Researcher: The target is a cytosolic protein: MSHHKHRRSIVNRLARIEGHVRSIKEMAQQDRDCGDLLIQIAAVRKALDNTGKLILRDHLEGCVVEAIRSGNQEKVLGDLKDALDKFIR

The starting nanobody, numbered sequentially, is: DVQLVESGGGLVQAGGSLGLSCAASGTIADFNEMGWYRQAPGKQREMVATSFSAGGTNYADSAKGRFTISRDNAKNTVYLQMNSLKPEDTAVYYCNYYQIGPSFEDYDYWGQGTQVTVSS

Predicted complex (target, then binder):
């Protein structure tokens, strides 16, 4: 469970994203300009992307440790490729 | 780097009002969120109100209707007007500046905190 070392940061990032999305909903309800809404949506997309990259980095670090300790590098590499394929799509 | 200078706070009677301000200086990103968090003794730090650089605000349920966050982008300064204060609002109030960084990095800066005490 090596990915636990960044769990608090990921939760905090998602909490900020949640609040940001709520703010965008309120802006839309107030008929704010389309350009303003798109700017905020772009910021949320970037924040989600960064959060996903952090999760992936933590997974990669855990995979390296697992491969060294277990000697089962083929399984670990397979698991990593699956995670990358799911995120990068 | 970003530096935060907080001002305001103090002692006030229940039902009273206080204003807080926080000025950010240094390298300010186009996309940023500034706002106020608070921490009462024995409790976790919680969000009070935040303001996004392009507009939009977020309030905790406990702050809605009583607190107003506003922003002066020219001065990179946020203000929190706190009205109808209750003893439950007693806490250290921290300014926060948050920006999305490249790749894995997000930048999170905190002020030194200012005490708000609401007497009954």
């Amino acid at each position: 469970m090596s990915h636990h070392k960044h769990r608090r940061s990921i939760v905090n990032r998602l909490a900020r994203i949640e609040g940001h999305v709520r703010s965008i909903k309120e802006m839309a309800q107030q008929d704010r300009d389309c350009g303003d809404l798109l700017i905020q949506i772009a910021a949320v997309r970037k924040a989600l992307d960064n959060t996903g990259k952090l999760i992936l980095r933590d997974h990669l670090e855990g995979c390296v440790v697992e491969a060294i300790r277990s000697g089962n590098q083929e399984k670990v590499l397979g698991d990593l490729k699956d995670a990358l394929d799911k995120f990068i799509r | 780097d970003v530096q935060l200078v907080e001002s305001g706070g103090g002692l006030v009677q229940a039902g009273g009002s206080l204003g807080l301000s926080c000025a950010a200086s240094g390298t300010i990103a186009d996309f940023n969120e500034m706002g106020w968090y608070r921490q009462a003794p024995g409790k976790q730090r919680e969000m009070v109100a935040t303001s996004f650089s392009a507009g939009g605000t977020n309030y905790a349920d406990s702050a809605k209707g009583r607190f107003t966050i506003s922003r002066d982008n020219a001065k990179n300064t946020v203000y929190l007007q706190m009205n109808s204060l209750k003893p439950e609002d007693t806490a250290v109030y921290y300014c926060n500046y948050y920006q999305i960084g490249p790749s894995f990095e997000d930048y999170d800066y905190w002020g030194q905190g200012t005490q708000v005490t609401v007497s009954s």

Modeller: All structures and outcomes here are predictions, which real binding may not follow.

Researcher: The first trial pairs F104D and D108Y in CDR3. F104 contacts target R13, K53 and R57, while D108 forms a salt bridge with target R16. Is the target held more firmly?

Modeller: No, less firmly, the prediction says, and no reliable pose emerges. Losing either the ring or the salt bridge could be responsible. The starting design remains our template.

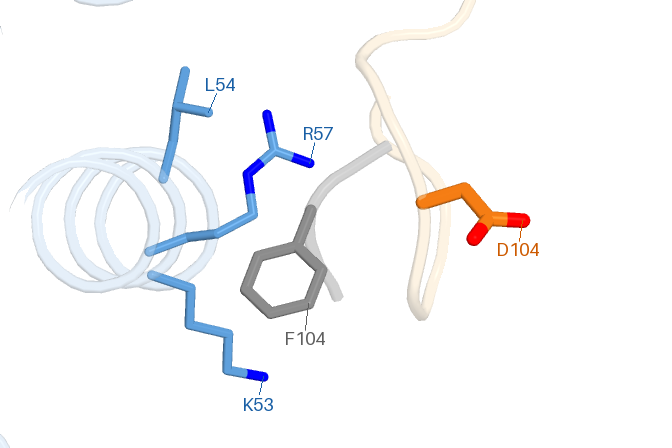
F104D overlaid on the template's pose near target K53, L54 and R57, with the old side chain gray, the new orange and target residues blue. Only one of the repeated predictions is pictured each time, with dashes for its possible hydrogen bonds; some don't hold up in repeat predictions, and the text doesn't count them.

Researcher: F31 in CDR1 rests against target I39 and A43, and S103 in CDR3 grazes target K46, N50 and K53. Does F31W with S103M favour binding or disfavour it?

Modeller: Neither, it seems from the prediction, so the template stays. The pose shifts: W31 hydrogen-bonds to target H20 and lies against A43 and A47, while M103 makes a backbone hydrogen bond with target R57. Losses elsewhere may offset these gains.

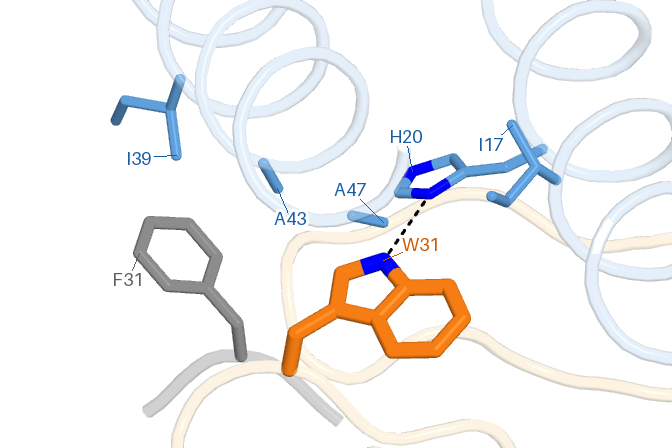
F31W with target I17, H20, I39, A43 and A47.

Researcher: G55 in CDR2 only brushes target M27, R32 and Q40. Is binding lost with G55L?

Modeller: No, predicted binding is preserved, though the mutation isn't kept. Leucine also skims target D36 but makes no substantial contact, suggesting room without much to grip.

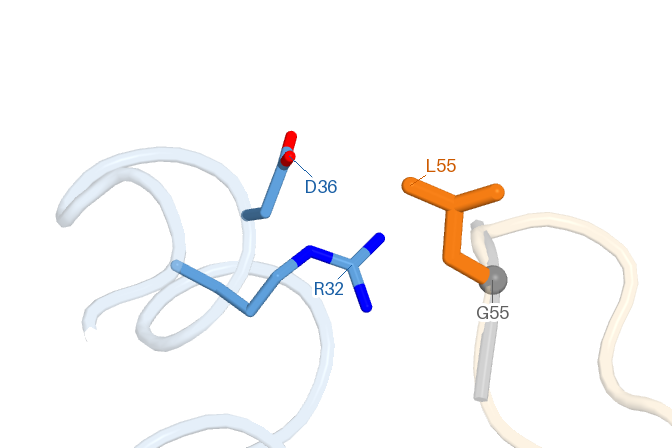
G55L with target R32 and D36.

Researcher: Y98 in CDR3 lies against target R16. Is Y98I likely to gain or lose affinity?

Modeller: It is predicted to lose affinity, with no dependable pose, and is dropped. A flat aromatic ring probably suits arginine's flat, charged end better than a branched aliphatic chain does.

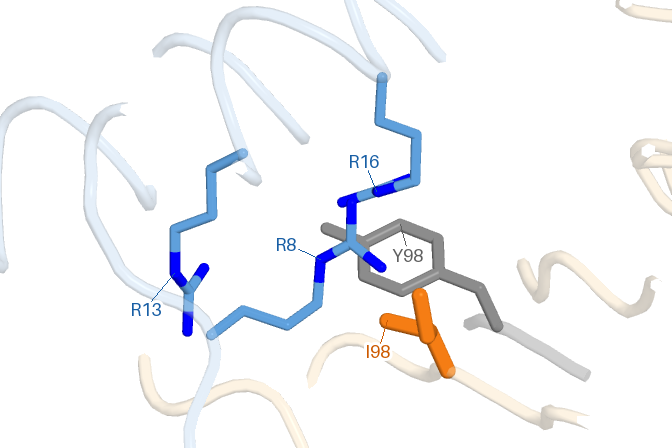
Y98I with target R8, R13 and R16.

Researcher: N58 in CDR2 touches target G19 and hydrogen-bonds to its backbone and to target R22. Is N58D a worse binder than the template?

Modeller: No, it is predicted to be better, and becomes the template. Aspartate sits against G19 and R22, forming a salt bridge with the latter, so adding charge at the same size probably helps. Binder A54 and G55 also gain backbone hydrogen bonds with target Q40.

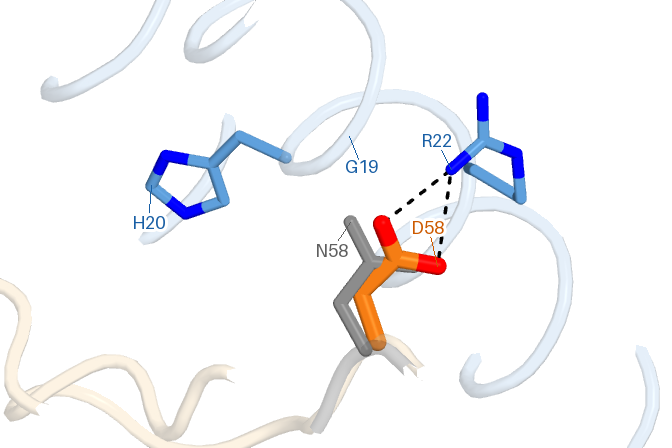
N58D with target G19, H20 and R22.

Researcher: Binder S103 now has a backbone hydrogen bond with target N50. I'm curious whether S103E holds the target more firmly.

Modeller: No, the modelled grip is weaker, so serine stays. The hydrogen bond survives, and the contacts don't explain the decline. Despite target K53 nearby, glutamate finds no salt bridge.

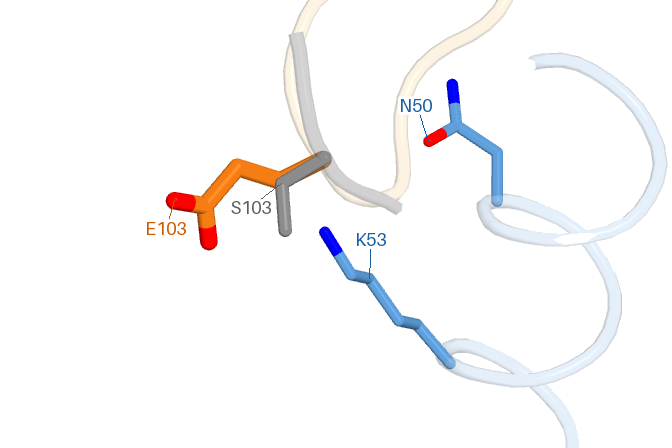
S103E with target N50 and K53.

Researcher: Binder G55 has its backbone bond with target Q40, and Y98 still leans on target R16. Does G55A with Y98F favour binding?

Modeller: The prediction disfavours the pair, and neither is kept. Both contacts persist, but binder A54 loses its backbone bond with Q40, and G101 and S103 lose theirs with target N50. Either the added methyl or the missing hydroxyl might unsettle the loops.

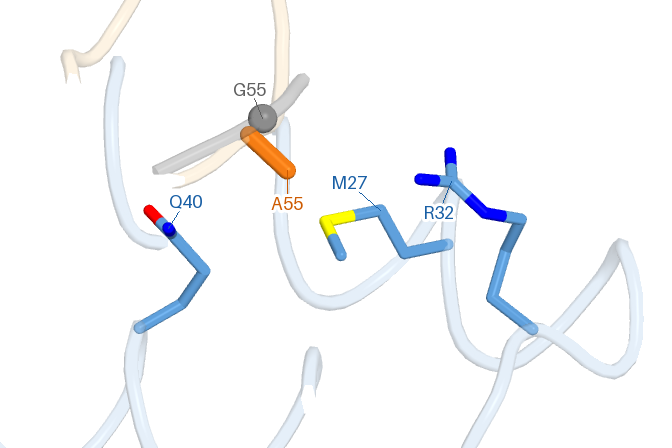
G55A with target M27, R32 and Q40.

Researcher: I100 in CDR3 sits against target A47 and N50. Does I100L cost any binding?

Modeller: No, predicted binding improves, and L100 joins the template. It keeps both contacts and adds target K46, while a backbone bond with N50 passes from binder G101 to E105. Branching farther from the backbone probably fits this helix surface better.

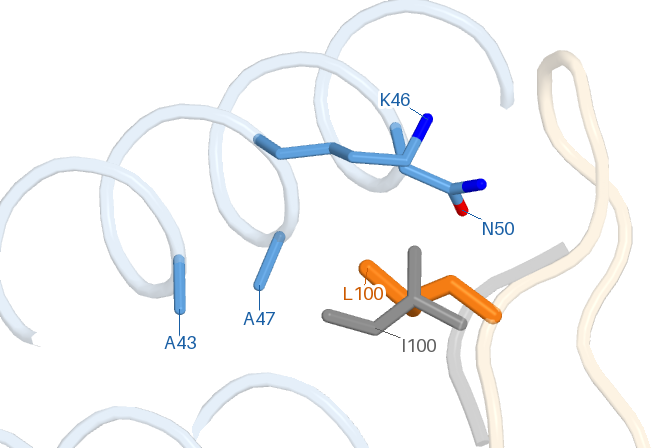
I100L with target A43, K46, A47 and N50.

Researcher: G56 in CDR2 grazes target S23 and M27, and G101 in CDR3 grazes target K46 and N50. Would G56R with G101S gain or lose affinity?

Modeller: A large loss is predicted, with no credible pose, so both glycines stay. Either loop may need glycine's flexibility, and arginine could also crowd an already positive target.

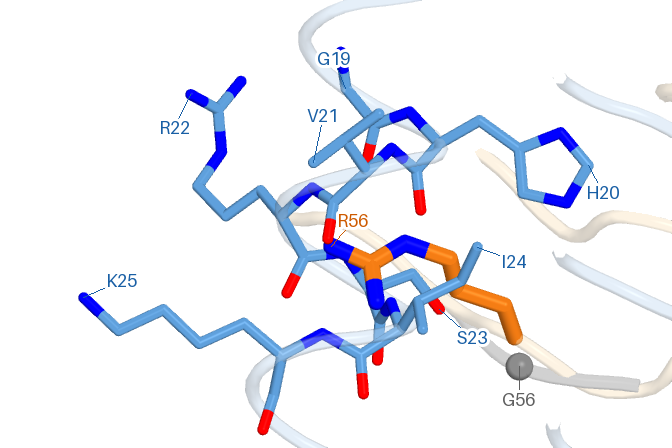
G56R overlaid on the template's pose, with target residues G19 through K25.

Researcher: Binder D58 touches target G19 and pairs with R22. Is D58L worse than the template?

Modeller: Yes, its predicted binding is worse, and aspartate stays. Leucine touches both residues but cannot form the salt bridge, and a new one between binder K64 and target E26 evidently doesn't compensate. That supports a role for negative charge at 58.

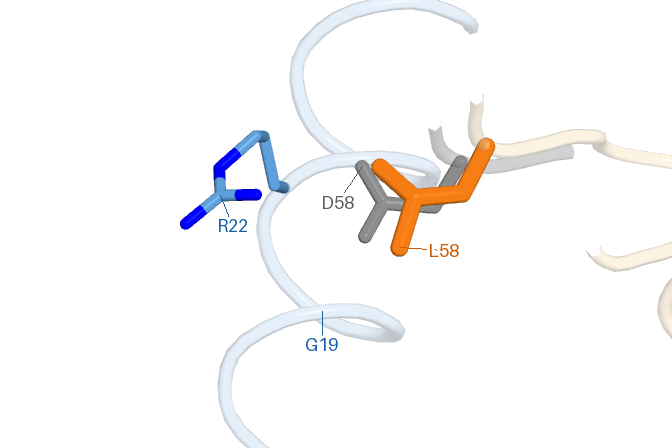
D58L with target G19 and R22.

Researcher: Binder G101 has only its faint contacts, while F104 lies against target K53, L54 and R57 and has a backbone bond with R13. Does G101V with F104A tighten the hold?

Modeller: No, the computed hold is far weaker, with no trustworthy pose, and the template stands. Alanine cannot cover the ring's patch, and valine may strain the loop, but this trial can't separate them.

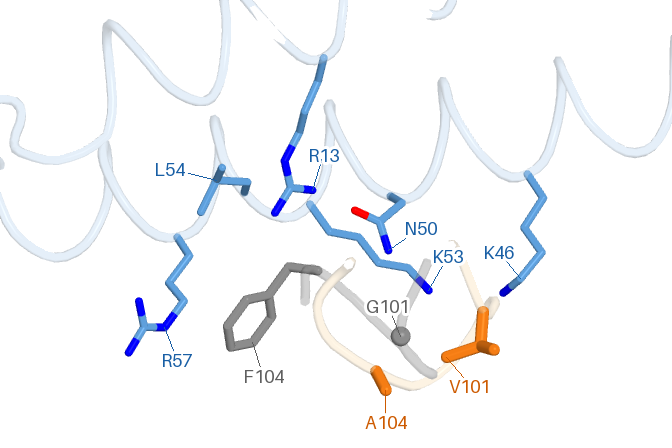
F104A and G101V overlaid on the template's pose, with target R13, K46, N50, K53, L54 and R57.

Researcher: D58E with F104L changes the binder's partner for target R22 and that same ring. Does this favour or disfavour binding?

Modeller: It strongly disfavours predicted binding, leaves no convincing pose and is discarded. Charge and hydrophobicity are conserved, so length at 58 or shape at 104 may matter.

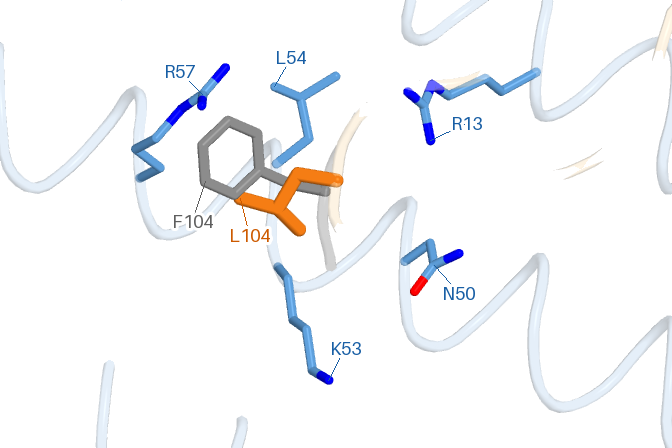
F104L with target R13, N50, K53, L54 and R57.

Researcher: Is binding lost with G101V alone, given how lightly that glycine touches target K46 and N50?

Modeller: Yes, predicted binding declines sharply, so glycine stays. V101 gains a backbone bond with N50, but binder S103 and E105 lose theirs, and F104 loses target L54. Glycine probably permits a loop shape that positions its neighbours. This mutation could also account for the loss when paired with F104A.

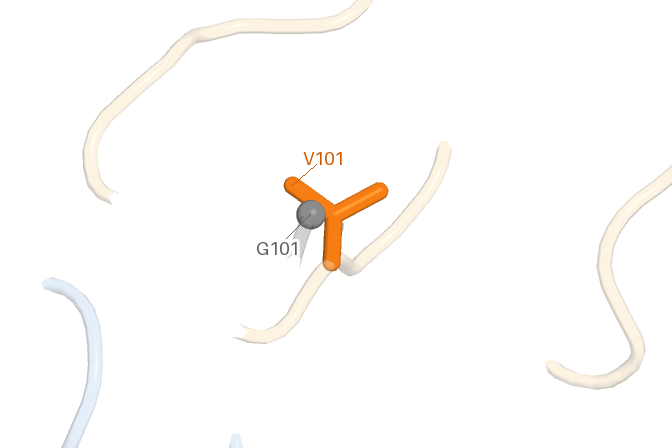
G101V, with no target residue close enough to be drawn.

Researcher: In CDR2, F52 rests on target H20 and S23, and T57 has a backbone bond with S23. How do you assess affinity for F52L with T57L?

Modeller: It is expected to fall steeply, and no pose is reliable, so neither is kept. Leucine may fit H20 less well than a ring does, or replacing threonine may disturb the loop.

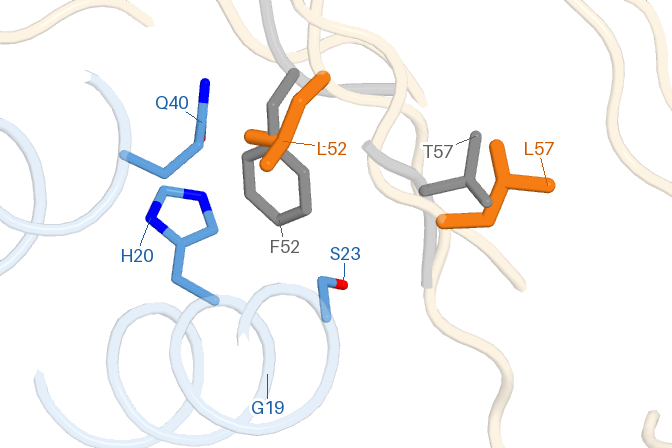
F52L and T57L with target G19, H20, S23 and Q40.

Researcher: Binder F52 has those same contacts, and neighbouring A54 has a backbone bond with target Q40. Is F52Y with A54K worse than the template?

Modeller: No, it is predicted to be better, and both enter the template. Y52 keeps the ring's contacts and adds hydrogen bonds to the target backbone at G19 and H20. K54 retains the Q40 bond and lies against target I39, presumably through its hydrocarbon stem. Either or both could supply the gain.

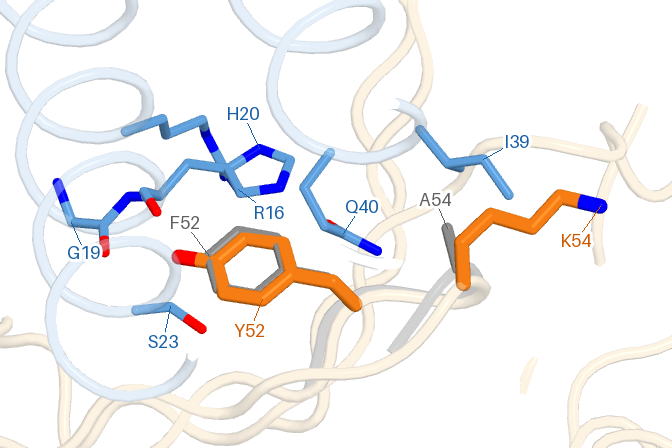
F52Y and A54K with target R16, G19, H20, S23, I39 and Q40.

Researcher: In CDR3, Y98 leans on target R16, and D106 touches target R13 and forms a salt bridge with it. Does Y98I with D106G bind more firmly?

Modeller: No, far less firmly in the prediction, with no dependable pose, so the template is unchanged. Y98I was already unfavourable alone, and removing an arginine's acidic partner probably adds to that.

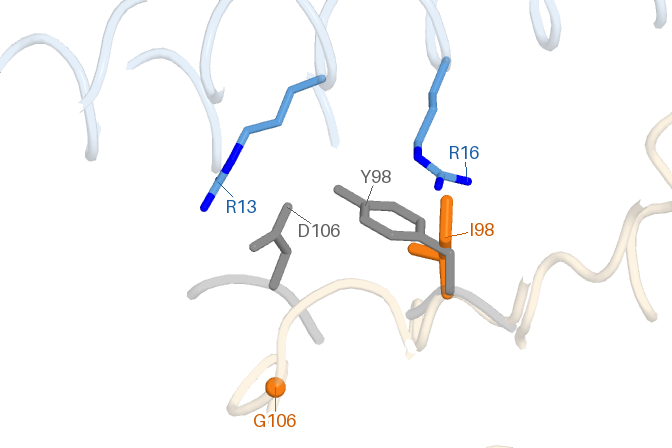
Y98I and D106G overlaid on the template's pose, with target R13 and R16.

Researcher: Which design is best overall?

Modeller: The one carrying F52Y, A54K, N58D and I100L. It is predicted to bind far better than the start, with moderate confidence in its interface: DVQLVESGGGLVQAGGSLGLSCAASGTIADFNEMGWYRQAPGKQREMVATSYSKGGTDYADSAKGRFTISRDNAKNTVYLQMNSLKPEDTAVYYCNYYQLGPSFEDYDYWGQGTQVTVSS

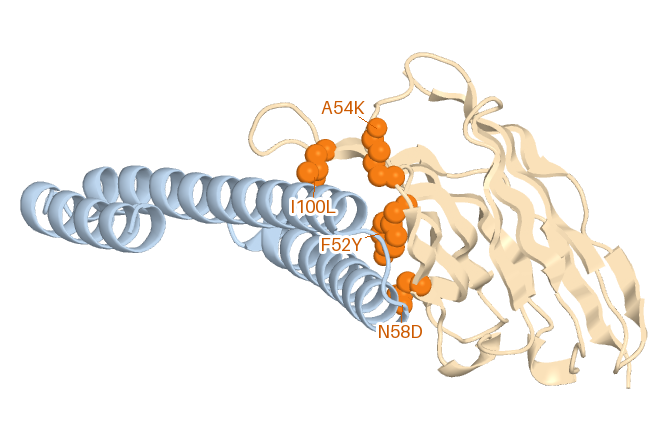
The final complex, with the target pale blue, the binder pale orange and the mutated side chains as orange spheres.

Researcher: What does this target want from a binder?

Modeller: The predictions favour acidic partners for the arginines on its helices: binder D58 for R22, D106 for R13, and E33 and D108 for R16. Only D58 is tested alone.

They also favour binder Y98 against target R16, L100 along target K46, A47 and N50, and the pairing of Y52 at target G19 and H20 with K54 at I39. Binder F31 covers target I39 and A43, and F104 covers K53, L54 and R57, though F104's importance is inferred from its contacts and paired mutations.

Glycine at binder 101 and serine at 103 appear to suit the loop that hydrogen-bonds to target N50. The predictions argue against valine at 101, glutamate at 103, leucine at 58, and trading the interface's aromatic rings for aliphatic chains.